The target is a TIGR03067 domain-containing protein from an Acidobacteriota bacterium. Its site spans several strands, a short helical segment and adjoining loops, and is approached here by an antibody Fv.

Target sequence: MRMKLPALVISLLLLNAALPEAQGEDHLQTLQGEWTVAAAEQRGQPFDAIVGGVLTITGDRFALLTATGNEFQGQIRIDATQSPAHLDFVHDDGVLWEAIYVAQADFFRLNYVEADAGTPRPTMFATTADTPGTVIVLQR

Starting Fv: VH: EVQLVQSGAEVKKPGSSVKVSCKASGYTYSVKRIHWVRQAPGQGLEWIGEIASYNGNTKYNQKFKDRATLTVDKSTSTAYMELSSLRSEDTAVYYCARLTITLLWNVLDVWGQGTLVTVSS VL: DIQMTQSPSSVSASVGDRVTITCKASQSIGGLFAWYQQKPGKSPKLLIYKTQSLPSGVPSRFSDSGSGTDFTLTISSLQPEDFATYFCQQTKKLPFTFGGGTKVEIK

The predicted pose of the binder on its target:
């Protein structure tokens, strides 16, 4: 007859302890694998030329093969404490893309800028004629 | 804005070496990769090699692999091209240029003014 | 290596003329090409890359077209400052290779 109270207390403690600390690792695991560019937008317009590109994430590394045949490689960094969550692409050649993102098992949307002095990270998943971001929708 | 400023013209004897400098000024953070291209008098453009400024990694045209050495000094934002065992057909204007890569293309969008290297006895 | 064959080697033209320069790649390069303008005694200057993309400050009289292996640069109405040598370049694969150049001269 002693199991009801101890089991309930243990379950509640495990739920509370797991949520805040697992969030970043769960986000990285969600991004693992191969993603295809399904849509893109720049300056409020479709950016169809990159549709069909392939982004592959393995551990903390990324590889992007664009539809025209250009290749990009480097590391990703995630800050899931932000809303929307932050995603950086740290290219092996020193180029930095600063992004926000949202992802599920088969859906991945981001908006990034190439980091320059004075170019802020995007805050929304949209572009306008006057904004520097690139929105990319990926699927698998 | 970025500018690439090269060292001055040089006159060299056959068998010697030359080292050309290429200093970046302005927004030098954008100078991630430097390419070297030469142009013999009255001739077209010939690619020599690439150096990645962030780690010093190089790629060479096979034609120059045994004679060209590309280096970078990050502290001065200066790239160097050294060409050894010079011969008369190495007489050319040598250019450095910044490679810029985007999702769709890669282009040499900023060029140095050129360095004339003359190889004669 | 990808060979770039450029023609013609020279063109004599008058101000106001339409000038077309062609390049052919020895294998498909997709949209990974660029055009450069070089005036006497100066370094090459990036002019145009991929169809319908102009760098800031390039006059609208310059346009390019092409697919796969065949590319053109068109100057719709030649101006005095356009007399120069023009080079195509493939940017798909190292070593980067250039066309032999087209010298546009005043008639």
């Amino acid at each position: 007859m002693r199991m009801k109270l101890p089991a309930l207390v243990i379950s509640l403690l495990l739920l509370n302890a797991a949520l805040p600390e697992a969030q970043g690792e769960d986000h990285l695991q969600t991004l693992q694998g191969e993603w295809t560019v399904a849509a893109a937008e720049q300056r409020g317009q479709p950016f169809d030329a990159i549709v069909g590109g392939v982004l592959t994430i393995t551990g903390d590394r990324f590889a992007l093969l664009t539809a025209t045949g250009n290749e990009f490689q480097g590391q990703i960094r995630i800050d899931a404490t932000q809303s929307p969550a932050h995603l950086d692409f740290v290219h092996d050649d020193g180029v930095l893309w600063e992004a926000i993102y949202v992802a599920q098992a088969d859906f991945f949307r981001l908006n990034y800028v190439e980091a320059d002095a004075g170019t802020p990270r995007p805050t929304m998943f949209a572009t306008t004629a006057d904004t520097p971001g690139t929105v990319i929708v990926l699927q698998r | 804005e970025v500018q690439l400023v090269q060292s001055g013209a040089e006159v060299k004897k056959p068998g010697s070496s030359v080292k050309v400098s290429c200093k970046a000024s302005g927004y030098t953070y954008s100078v991630k990769r430097i390419h070297w291209v030469r142009q013999a008098p009255g001739q077209g453009l010939e690619w020599i090699g690439e150096i990645a400024s962030y780690n010093g990694n190089t790629k060479y045209n096979q034609k120059f692999k045994d004679r060209a050495t590309l280096t970078v000094d990050k502290s001065t934002s200066t790239a160097y091209m050294e060409l050894s065992s010079l011969r008369s057909e190495d007489t050319a204007v040598y250019y450095c240029a910044r490679l810029t890569i985007t999702l769709l293309w890669n282009v040499l969008d900023v060029w140095g003014q050129g360095t004339l290297v003359t190889v004669s006895s | 290596d990808i060979q770039m064959t450029q023609s013609p080697s020279s063109v004599s033209a008058s101000v106001g003329d339409r000038v077309t320069i062609t390049c052919k790649a020895s294998q498909s390069i997709g949209g990974l090409f660029a055009w450069y303008q070089q005036k006497p005694g100066k370094s090459p200057k990036l002019l145009i890359y991929k169809t319908q993309s102009l760098p800031s400050g390039v006059p609208s009289r310059f346009s390019d077209s092409g697919s796969g292996t065949d590319f053109t640069l068109t100057i719709s109405s030649l101006q005095p400052e356009d007399f120069a040598t023009y080079f195509c370049q493939q940017t798909k694969k190292l070593p980067f290779t250039f066309g032999g150049g087209t010298k546009v001269e005043i008639k």

Antibody residues carry the prefix H: (heavy) or L: (light), target residues have none, and numbering is sequential along each chain. All structures, and every gain, loss or neutral effect described, are computed estimates rather than measurements.

In the starting model, CDR-H3 meets hydrophobic residues including F47, I50, F72 and W97, and hydrogen-bonds to T66, T68 and N70. CDR-H1 and CDR-H2 face the acidic region around D93, while CDR-L1 rests on T68. Each variant is compared with the baseline, the best design up to that point.

## Variant 1: H:Y54H + L:L32S

H:Y54H + L:L32S is expected to reduce affinity. In the baseline, H:Y54 of CDR-H2 lies against D92 and D93 and hydrogen-bonds to the D93 backbone, while L:L32 of CDR-L1 covers T68. Both replacements are smaller and may give up packing, although the variant has no reliable pose to confirm this.

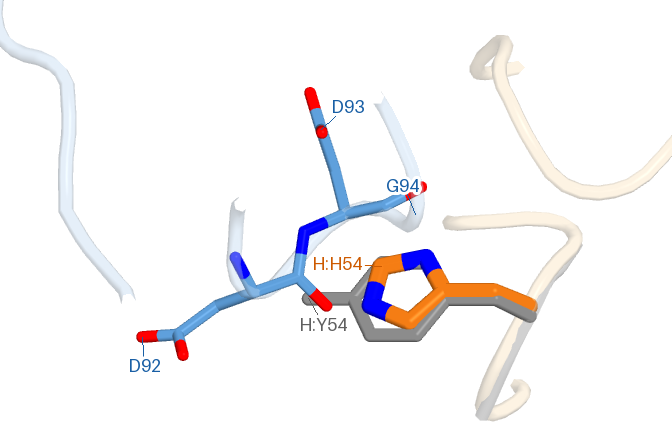
H:Y54H is overlaid on the baseline pose, with the old side chain gray, the new one orange, and target residues D92, D93 and G94 blue. Here and below, any dashes link polar atoms that lie close in one sampled model; only those that persist from model to model count as bonds in the text.

## Variant 2: H:K32Y + H:Y54H

The pair H:K32Y + H:Y54H comes out far behind in the prediction. H:K32, in CDR-H1, originally leans on V95, and tyrosine replaces its flexible, charged chain with a rigid ring. The new contacts are uncertain. Since variant 1 shares the histidine, the deeper loss suggests that H:K32Y costs more than L:L32S in that setting.

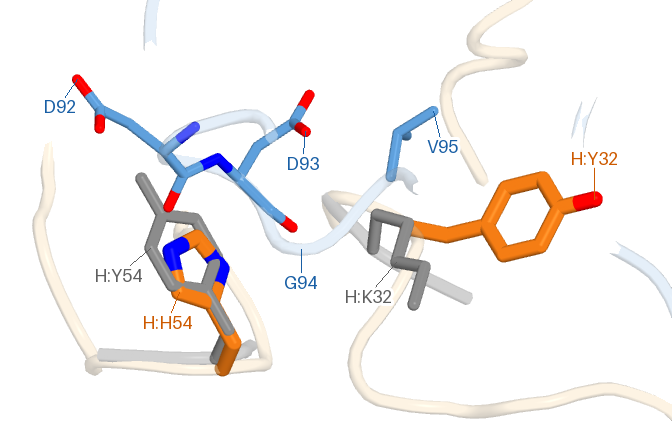
H:K32Y and H:Y54H are superposed on the baseline beside D92, D93, G94 and V95.

## Variant 3: H:K32N + H:T102L

Combining H:K32N + H:T102L is predicted to be very damaging. Asparagine may be too short to reach V95. H:T102, in CDR-H3, bonds to N70 through its backbone, which leucine could also do in principle, but losing the β-branched threonine might alter the loop's shape. The complex cannot be modelled with confidence, so both explanations are tentative.

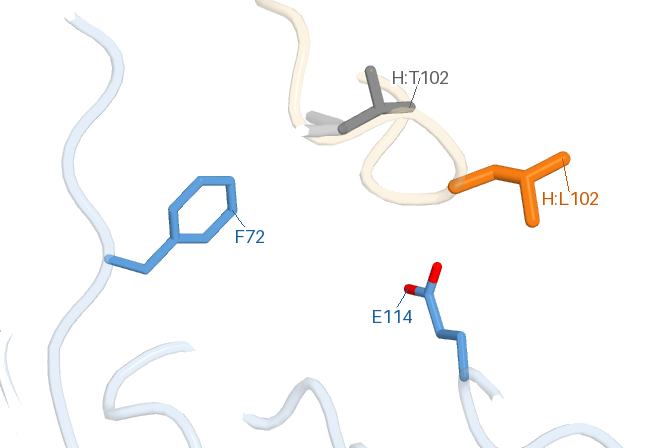
H:T102L is placed on the baseline pose with F72 and E114.

## Variant 4: H:L103F + L:L32R

A large reduction in affinity is expected from H:L103F + L:L32R. H:L103 of CDR-H3 sits among I50, T66, W97 and Y112, with its backbone bonded to T66. Phenylalanine may be too broad for this pocket, and arginine brings a long, charged chain to where L:L32 met T68. No dependable pose distinguishes these possibilities.

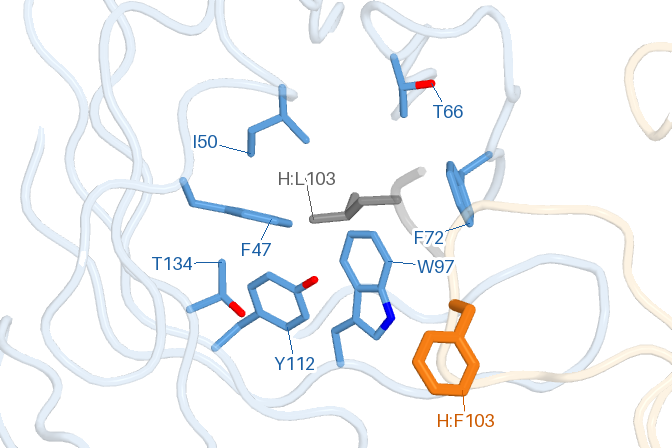
H:L103F is overlaid on the baseline among F47, I50, T66, F72, W97 and Y112.

## Variant 5: H:K32N + L:L32N

H:K32N + L:L32N is predicted to be strongly harmful. The original side chains offer aliphatic surface to V95 and T68, respectively. A short polar amide is plausibly a poor partner for the methyl groups of either, though the variant's placement is unresolved.

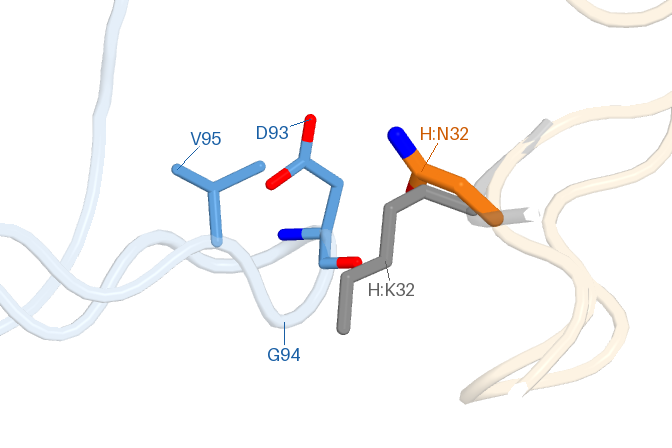
H:K32N appears on the baseline pose near D93, G94 and V95.

## Variant 6: H:K32Q + H:R33K

With H:K32Q + H:R33K, the design falls far behind in the prediction. These CDR-H1 neighbours normally supply the V95 contact and, from H:R33, a salt bridge to D93. Glutamine removes a positive charge near an acidic surface, whereas lysine keeps one with shorter reach. Without a trustworthy pose, it is unclear which contacts survive.

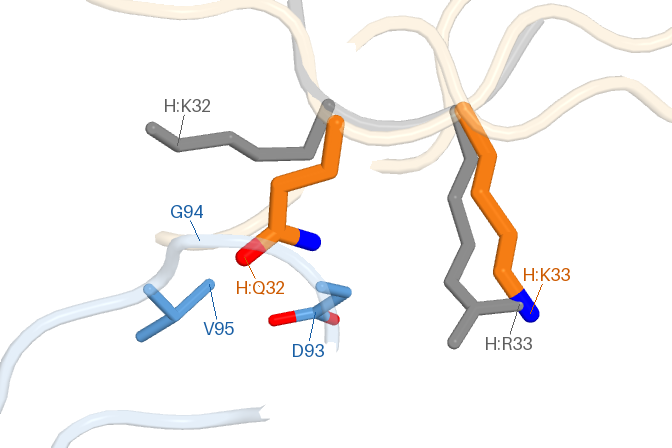
H:K32Q and H:R33K are superposed on the baseline with D93, G94 and V95.

## Variant 7: H:Y27L + H:K32R

H:Y27L + H:K32R is expected to reduce affinity sharply, leaving the starting Fv as the baseline. H:Y27 of CDR-H1 only grazes D116, and arginine preserves the charge of H:K32 beside V95. The old contacts do not readily explain so large a loss, and the new ones are undetermined.

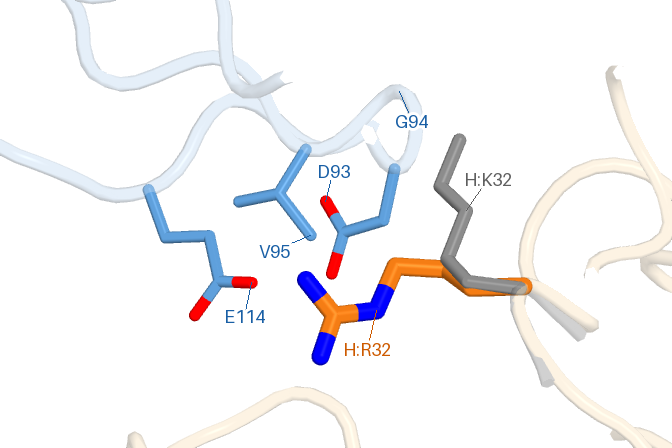
H:K32R is set on the baseline pose alongside D93, G94, V95 and E114.

## Variant 8: H:I101R + L:L32I

The pair H:I101R + L:L32I is predicted to be highly advantageous and is carried forward. In CDR-H3, arginine keeps the contact that isoleucine made with F72 and adds a hydrogen bond to the E71 backbone, as suits a side chain with an aliphatic stem and a polar tip. L:I32 extends the light chain's packing from T68 to G69 and N70.

Elsewhere, H:L103 gains contact with F72, and L:K92 of CDR-L3 bonds to the G69 backbone. In this new baseline H:K32 forms a salt bridge with E114, while H:R33 only brushes D93. A closer fit along T68 to F72 probably underlies the gain, but neither substitution can be credited alone.

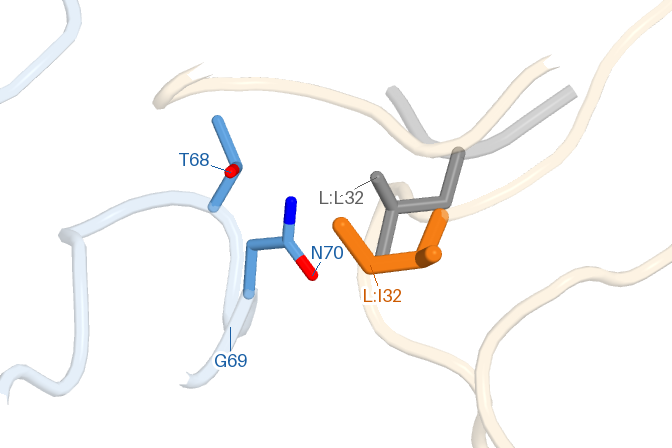
L:L32I is shown with T68, G69 and N70.

## Variant 9: H:R33L + H:T102I

Against the updated baseline, H:R33L + H:T102I is predicted to be severely damaging. Leucine removes the positive charge near D93. Isoleucine retains the branching of H:T102, whose backbone bonds to N70, but exchanges its hydroxyl for nonpolar bulk. Either change could matter, and no reliable binding geometry emerges.

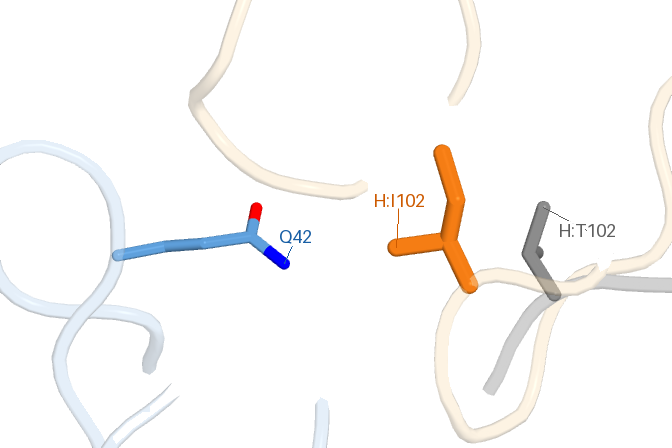
H:T102I is shown with Q42.

## Variant 10: H:K32Y + H:N106Q

H:K32Y + H:N106Q comes out far behind in the prediction. Tyrosine cannot reproduce the salt bridge to E114, and glutamine's extra methylene may misplace the amide with which H:N106 of CDR-H3 bonds to N70. These are inferences from the baseline, as the variant's own pose is uncertain.

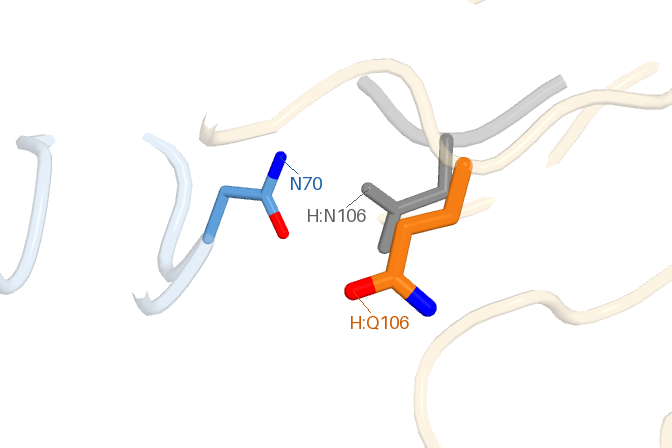
H:N106Q is overlaid on the baseline next to N70.

## Variant 11: H:Y54F + H:L103F

Together, H:Y54F + H:L103F are expected to reduce affinity greatly. H:Y54, which rests on D93 and G94, loses the hydroxyl that presumably bonds to the D93 backbone. H:L103F again enlarges the residue facing I50, F72 and W97. Its presence in two large losses is consistent with crowding, although it is never tested alone and the new contacts are unreliable.

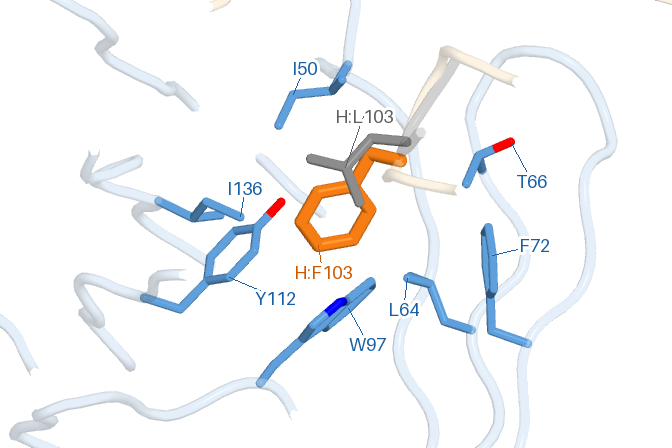
H:L103F is drawn among I50, L64, T66, F72, W97 and Y112.

## Variant 12: H:Y29S + H:R33K

H:Y29S + H:R33K is predicted to be helpful, and both CDR-H1 substitutions enter the baseline. Where arginine scarcely reached D93, lysine forms a salt bridge. Neither H:Y29 nor H:S29 contacts the target consistently, so the bridge is the more visible explanation, though serine could act through loop shape. H:R33K also appeared in variant 6, whose loss may therefore reflect H:K32Q or the earlier background.

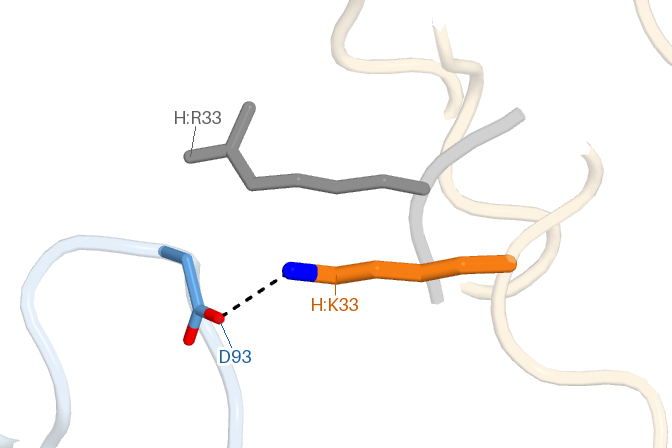
H:R33K is shown beside D93.

## Variant 13: H:W105T + L:G31S

The combination H:W105T + L:G31S is expected to enhance affinity and is retained. H:W105 of CDR-H3 has only marginal contact with N70 in this baseline, whereas threonine bonds to it through the backbone. In CDR-L1, serine keeps glycine's backbone-to-backbone bond with T68 and adds packing there.

H:Y27 also gains a hydrogen bond to D116, H:Y54 one to the G94 backbone, and H:R101 a salt bridge to D93, while H:L104 loses contact with I50. Such dispersed changes suggest that the interface settles slightly differently.

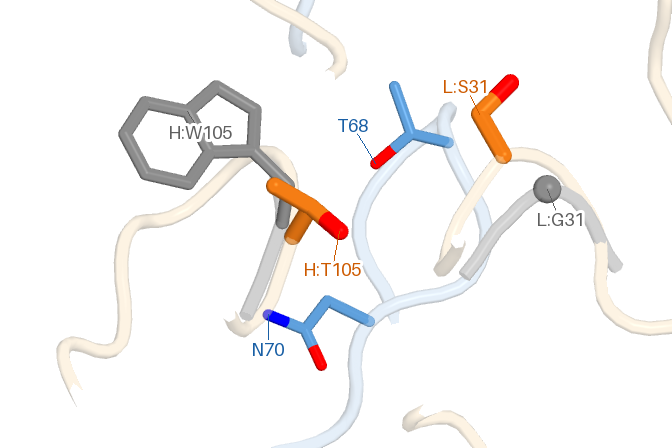
L:G31S and H:W105T are drawn with T68 and N70.

## Variant 14: H:K32F + H:T102F

H:K32F + H:T102F is predicted to be very harmful, so the baseline stands. One phenylalanine removes the charge paired with E114, and the other may distort the backbone that bonds to N70. The variant cannot be placed confidently enough to check this.

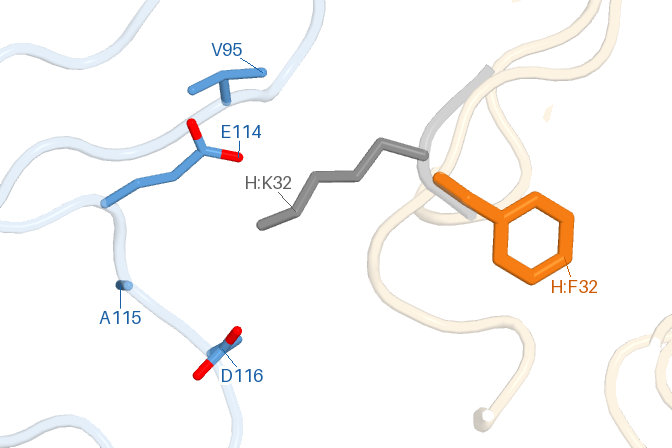
H:K32F is superposed on the baseline near V95, E114, A115 and D116.

## The resulting design

Variant 13 is the best overall and comes out far ahead of the starting Fv in the prediction. It carries H:Y29S + H:R33K + H:I101R + H:W105T + L:G31S + L:L32I, and its interface is modelled with confidence.

Final Fv: VH: EVQLVQSGAEVKKPGSSVKVSCKASGYTSSVKKIHWVRQAPGQGLEWIGEIASYNGNTKYNQKFKDRATLTVDKSTSTAYMELSSLRSEDTAVYYCARLTRTLLTNVLDVWGQGTLVTVSS VL: DIQMTQSPSSVSASVGDRVTITCKASQSIGSIFAWYQQKPGKSPKLLIYKTQSLPSGVPSRFSDSGSGTDFTLTISSLQPEDFATYFCQQTKKLPFTFGGGTKVEIK

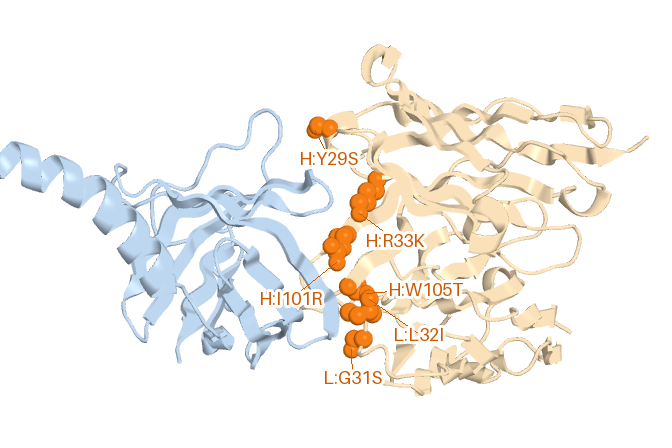
The final complex shows the target in pale blue, the Fv in pale orange and the substituted side chains as orange spheres.

## What the predictions favor

At the hydrophobic patch, the predictions favor aliphatic residues: H:L103 against F47, I50, F72 and W97, and H:L104 against F47 and A49. Along T68 to F72, they favor hydrogen bonding with close packing. Arginine at H:101 reaches the E71 backbone, threonines at H:102 and H:105 offer their backbones to N70, and H:N106 also bonds to N70. Serine at L:31 and isoleucine at L:32 cover T68, while L:K92 pairs with E71. The acidic region is best matched by lysines at H:32 and H:33, facing E114 and D93, with hydrogen-bonding tyrosines at H:27 and H:54.

The predictions disfavor variants that replace H:K32, even with arginine, or that put larger hydrophobic residues at H:102, phenylalanine at H:103, histidine or phenylalanine at H:54, or polar residues at L:32. Because every substitution was assessed in a pair, these preferences are patterns across variants, and their individual contributions remain uncertain.